Interviewer: The target is a response regulatory domain-containing protein from Planctomycetaceae: MKNVFVLEERTHIVSELRWQFEGQSEWSITGFSSEQALFQQAMQENSDSLLVILDFSAGKTVCLQFLQRYQGAHSRFPVMVFSPDPLQNLEWALRELGVFHIQSGELEPERIAKICRWQLVPDPQKRQTHLQTTCFTSPHPEEPNGKQGS

The starting minibinder is: SEEEKREELQLELTLLMMAAIKKARKINPNATEKEIVEAMKKELRGILGEMKKFPPEEVVELFAKAASFYPPEHPFIQAVMKNKEEIVRTVMNE

Designer: All structures and outcomes here are computed predictions, untested by experiment.

Interviewer: The first variant changes binder Leu16 to Gln, Ala19 to Val and Lys23 to Thr. On the target, Leu16 touches Leu90 and Trp92, Ala19 meets Trp92, Ala93 and Glu96, and Lys23 rests on Glu96. Is this bad news for binding?

Designer: Yes, very bad news in the prediction, with no reliable bound arrangement. Added polarity or crowding may disturb this largely hydrophobic patch. The start remains the baseline.

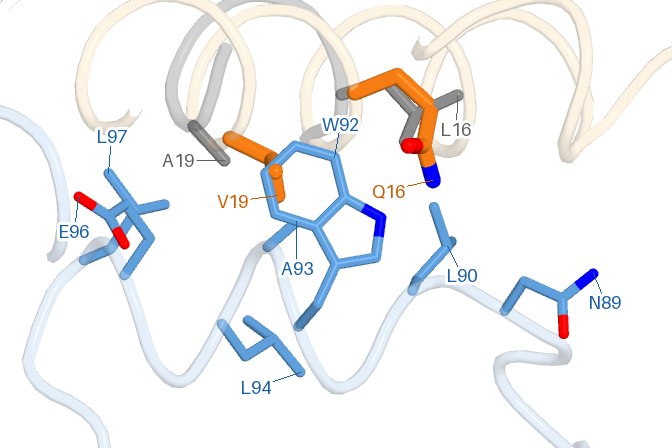
Binder Ala19 to Val and Leu16 to Gln, old side chains gray and new orange, with target residues including Leu90, Trp92 and Ala93 in blue. Here and below, any dashes link polar atoms that lie close in one sampled model; the text counts only contacts that most of the models share.

Interviewer: In the binder's first helix, Leu11 lies against target Lys60 and Leu64, and Lys26 forms a salt bridge with target Glu96. Do Leu11 to Ile and Lys26 to Asn make a weaker binder?

Designer: Yes, far weaker as modelled, and its placement is uncertain. Neutral Asn cannot keep the salt bridge, a plausible cause, though Ile may contribute.

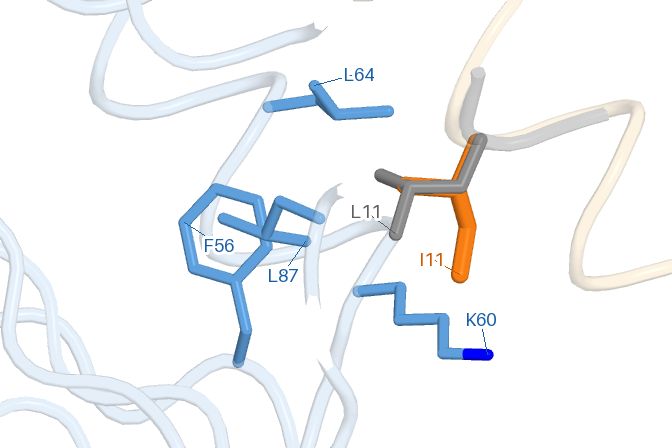
Binder Leu11 to Ile, with target Lys60 and Leu64.

Interviewer: Binder Met18 touches target Leu67, Gln68 and Leu97. Binder Lys22 also meets Leu97 and hydrogen-bonds to target Gln71 and the Glu96 backbone, while binder Glu50 has no stable contact. Do Met18 to Glu, Lys22 to Thr and Glu50 to Arg give the target a stronger partner?

Designer: No, a much weaker one is predicted, without a convincing fit. Placing a charge beside leucines and shortening a hydrogen-bond donor could both be costly.

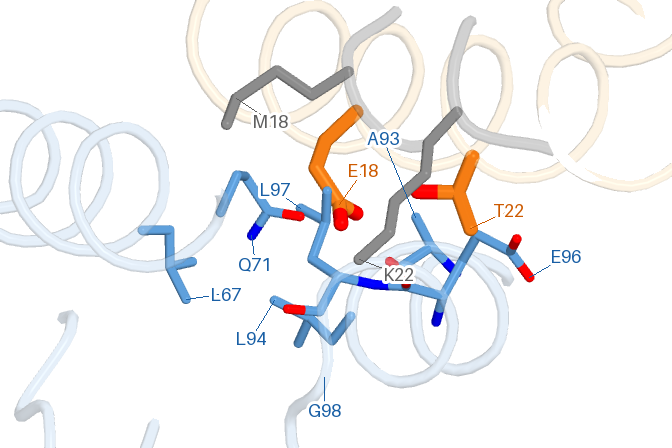
Binder Met18 to Glu and Lys22 to Thr, with target Leu67, Gln71 and Leu97.

Interviewer: Binder Leu11 contacts target Lys60 and Leu64, and binder Leu15 contacts target Leu64, Leu90 and Leu94. Do Leu11 to Ala and Leu15 to Val weaken binding?

Designer: No, they strengthen predicted binding, and this becomes the baseline. Ala11 meets target Thr61 and Leu64, and Val15 meets Leu64 and Leu97. Binder Thr14 gains contact with target Gln68, though Lys22 loses its bond to target Gln71. Smaller side chains may seat the helix better, but neither edit is isolated.

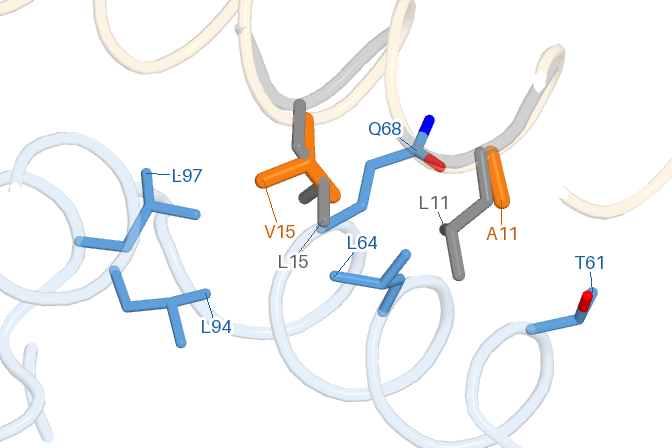
Binder Leu15 to Val and Leu11 to Ala, with target Thr61, Leu64 and Leu97.

Interviewer: Now take binder Glu7 to Tyr, Glu12 to Gln and Met18 to Trp. On the target, Glu7 grazes Thr61, Glu12 touches Leu64 and forms a salt bridge with Lys60, and Met18 meets Gln68 and Leu97. Does affinity fall?

Designer: Yes, computed affinity drops sharply, and no dependable complex emerges. The lost charge pair or the bulky Trp could be responsible.

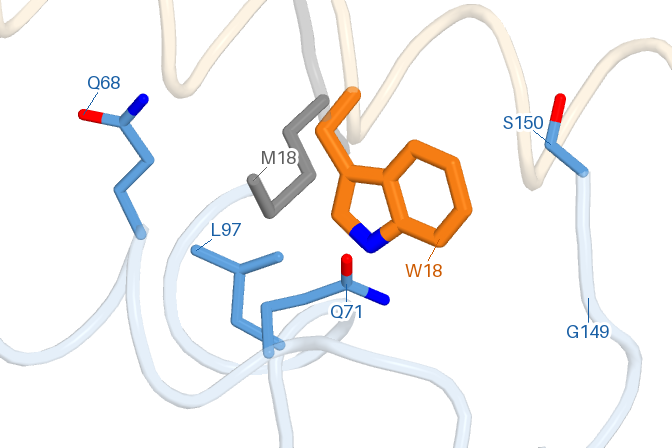
Binder Met18 to Trp, with target Gln68, Gln71 and Leu97.

Interviewer: Binder Val15 sits against target Leu64 and Leu97, while binder Arg25 has no consistent partner. With Val15 to Ile and Arg25 to His, is binding tightened or loosened?

Designer: Greatly loosened, by the look of the prediction, with the docking unresolved. Position 15 may have little room for a larger beta-branched residue, but His25 cannot be excluded.

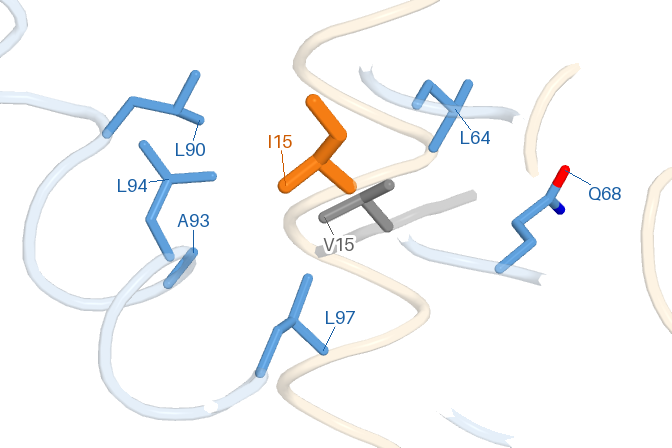
Binder Val15 to Ile, with target Leu64, Leu94 and Leu97.

Interviewer: Binder Met18 touches target Gln68 and Leu97, and binder Lys23 touches target Trp92 and Glu96. Are Met18 to Tyr and Lys23 to Arg bad news?

Designer: Yes, predicted binding suffers badly, leaving no trustworthy contacts. A rigid ring may fit less well than flexible Met, although Arg23 could also matter.

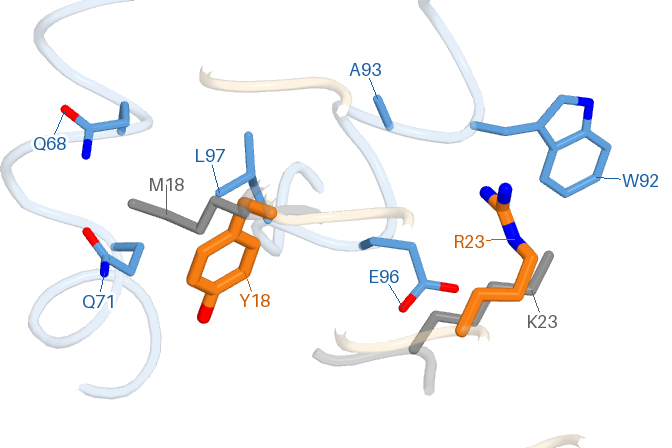
Binder Met18 to Tyr and Lys23 to Arg, with target Gln68, Trp92 and Glu96.

Interviewer: Binder Glu8 forms a salt bridge with target Lys60. Does Glu8 to Asn alone make a weaker binder?

Designer: Yes, it is expected to be much weaker. Asn8 still touches Lys60 and hydrogen-bonds to it, suggesting that a shorter, neutral group cannot replace the charge attraction.

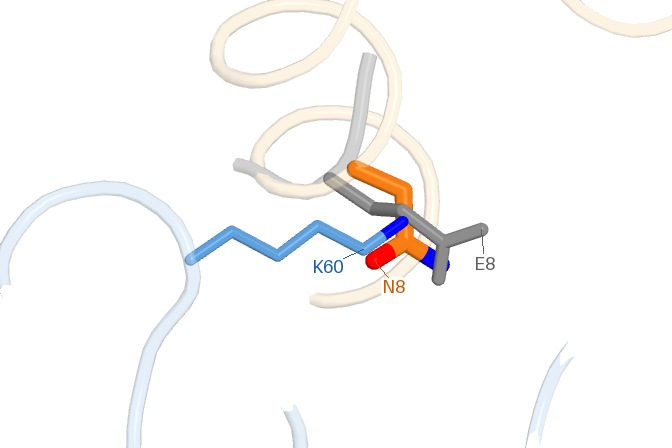
Binder Glu8 to Asn, with target Lys60.

Interviewer: Consider binder Lys26 to Arg, Glu43 to Tyr and Phe69 to His, in the first, second and third helices. On the target, Lys26 pairs with Glu96, Glu43 leans on Trp92, and Phe69 brushes Gln68. Is this a stronger partner than the baseline?

Designer: Yes, far stronger in the model, and all three edits carry forward. Each new residue keeps its predecessor's contact, so the contacts do not explain the gain. Arg might pair better with Glu96, or Tyr might better suit the aromatic Trp92.

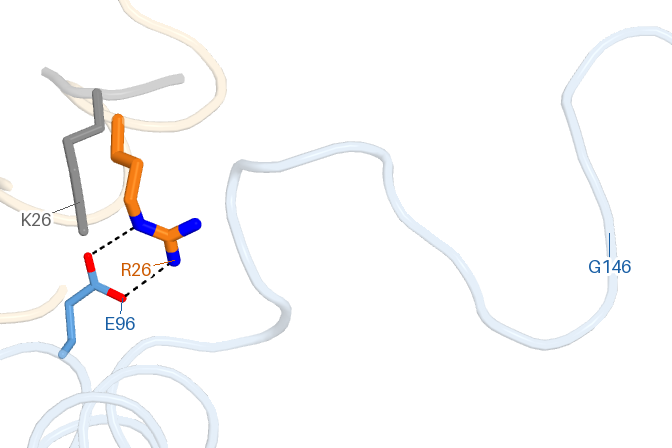
Binder Lys26 to Arg, with target Glu96.

Interviewer: Binder Ala19 nestles among target Trp92, Ala93, Glu96 and Leu97. Does Ala19 to Leu weaken binding?

Designer: Yes, severely, according to the prediction, and the binder finds no clear seat. The helix probably lies too close to the target here to fit much beyond a methyl group.

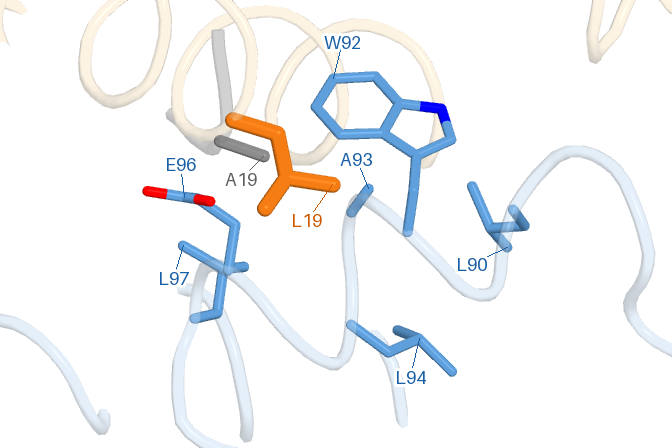
Binder Ala19 to Leu, with target Trp92, Ala93, Glu96 and Leu97.

Interviewer: Binder Glu8 now only skims target Lys60 and Thr61, while binder Lys22 touches target Glu96 and hydrogen-bonds to its backbone. Do Glu8 to Lys and Lys22 to Arg reduce affinity?

Designer: Yes, modelled affinity decreases. Arg22 keeps the backbone bond and meets target Gln71 and Leu97, but Lys8 sits near target Lys60, and binder Glu7 loses contact with target Thr61. Repulsion between the lysines is a likely contributor.

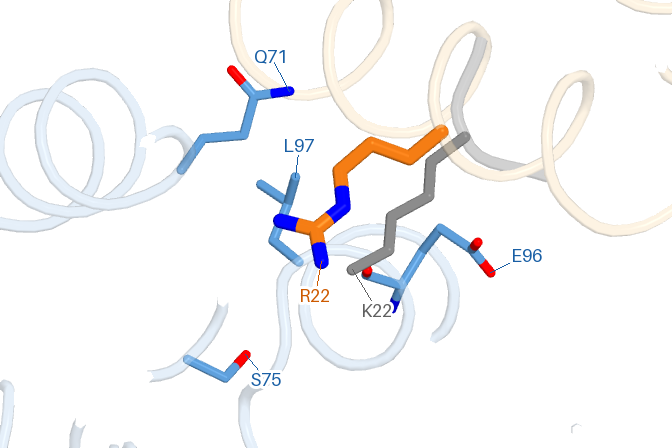
Binder Lys22 to Arg, with target Gln71, Glu96 and Leu97.

Interviewer: Binder Arg26 makes a salt bridge with target Glu96. With Arg26 to Gln, is binding tightened or loosened?

Designer: Much loosened, as computed. Gln26 hardly reaches Glu96. Binder Lys23 trades its backbone hydrogen bond to Glu96 for a salt bridge, apparently without compensating, so the positive charge seems to matter at position 26 itself.

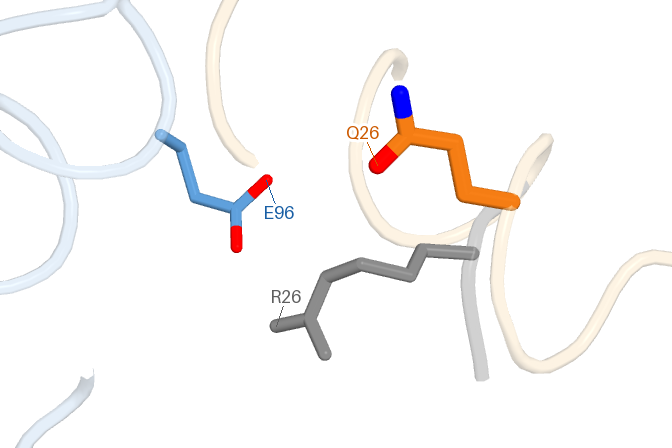
Binder Arg26 to Gln, with target Glu96.

Interviewer: Binder Arg25 still has no lasting hold on the target. Is Arg25 to Ala bad news?

Designer: No, it's good news for predicted binding, and Ala25 joins the baseline. It tucks against target Cys135 and Phe136. Binder His69 now touches target Gln68 and hydrogen-bonds to its backbone, and binder Tyr70 meets target Ala73, though Tyr43 leaves target Trp92. Removing a long, charged side chain probably lets the target's loop approach.

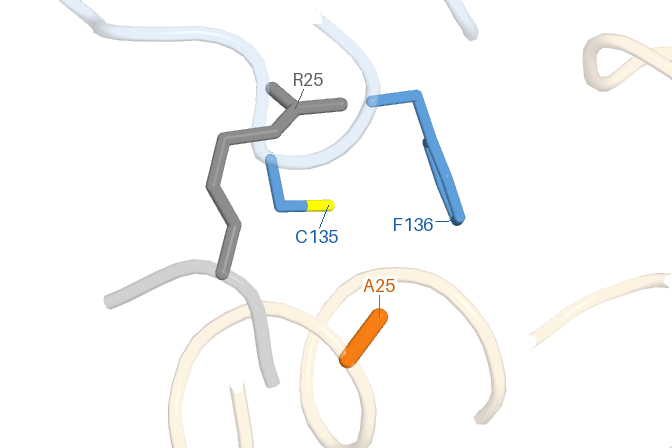
Binder Arg25 to Ala, with target Cys135 and Phe136.

Interviewer: Binder Leu16 touches target Leu90, and Ala25 and His69 have the contacts you just described. Do Leu16 to Lys, Ala25 to Gly and His69 to Lys make a weaker binder?

Designer: Yes, far weaker by prediction, and the binder shifts. Lys16 touches target Leu90 and Trp92, but Gly25 only grazes target Phe136, and Lys69 scarcely reaches Gln68. Binder Val15 loses target Leu97, while Met18 and Lys22 lose target Gly72. Gly lacks the methyl group and tends to destabilize helices, which may be part of the cause.

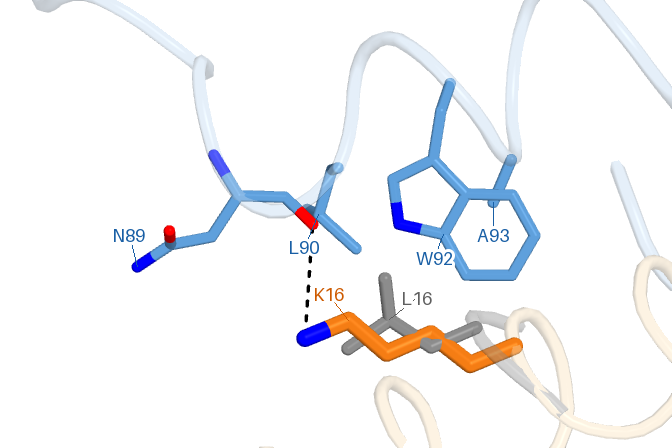
Binder Leu16 to Lys, with target Leu90 and Trp92.

Interviewer: Binder Ala19 still faces target Trp92, Ala93, Glu96 and Leu97, and Ile77, in the binder's fourth helix, touches target Phe136. Do Ala19 to Leu and Ile77 to Val give a stronger partner?

Designer: No, a far weaker one is predicted, with no settled binding position. Leu19 alone has a similar effect, so crowding there is the likely cause, and the effect of Val77 is unclear.

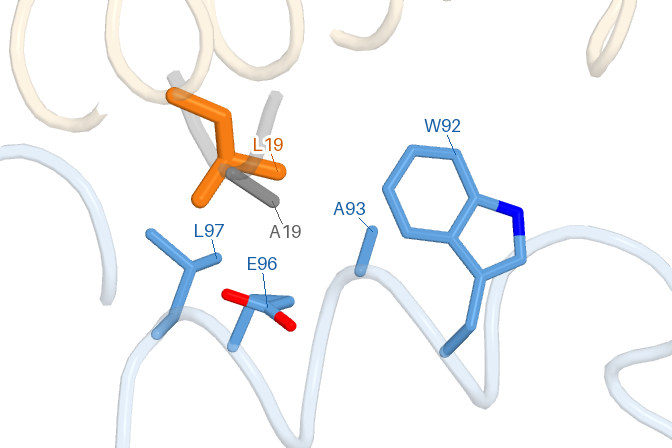
Binder Ala19 to Leu, with target Trp92, Ala93 and Leu97.

Interviewer: Which design ranks best overall?

Designer: The one carrying Leu11 to Ala, Leu15 to Val, Arg25 to Ala, Lys26 to Arg, Glu43 to Tyr and Phe69 to His. It ranks far above the start, with a confidently predicted interface.

Its sequence is: SEEEKREELQAELTVLMMAAIKKAARINPNATEKEIVEAMKKYLRGILGEMKKFPPEEVVELFAKAASHYPPEHPFIQAVMKNKEEIVRTVMNE

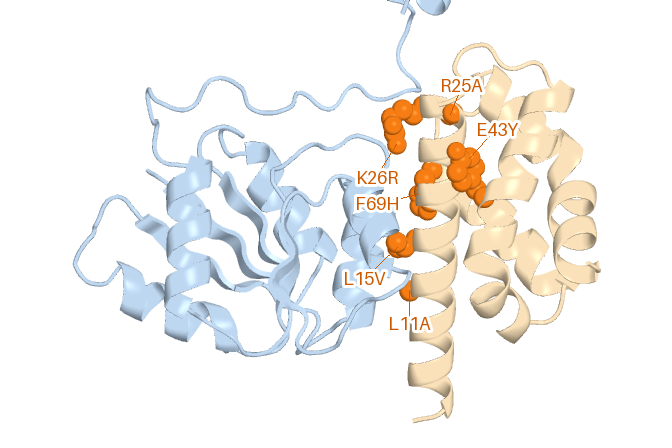
The final complex, target pale blue and binder pale orange, with side chains that differ from the start as orange spheres.

Interviewer: What does this target want from a binder?

Designer: The predictions favor a closely seated first helix, with compact Ala11, Val15 and Ala19, alongside Leu16 and Met18, covering the target surface around Leu64, Leu90, Trp92 and Leu97. Complementary charges flank that patch: binder Glu8 and Glu12 near target Lys60, and binder Arg26 against target Glu96. Binder Lys22 and His69 hydrogen-bond to the target's backbone, while binder Ala25, Tyr70 and Ile77 help receive target Phe136.

Single edits argue most clearly against enlarging binder position 19, neutralizing 8 or 26, or keeping Arg at 25. Less directly, combined edits disfavor charged or aromatic residues at 18 and polar ones at 16.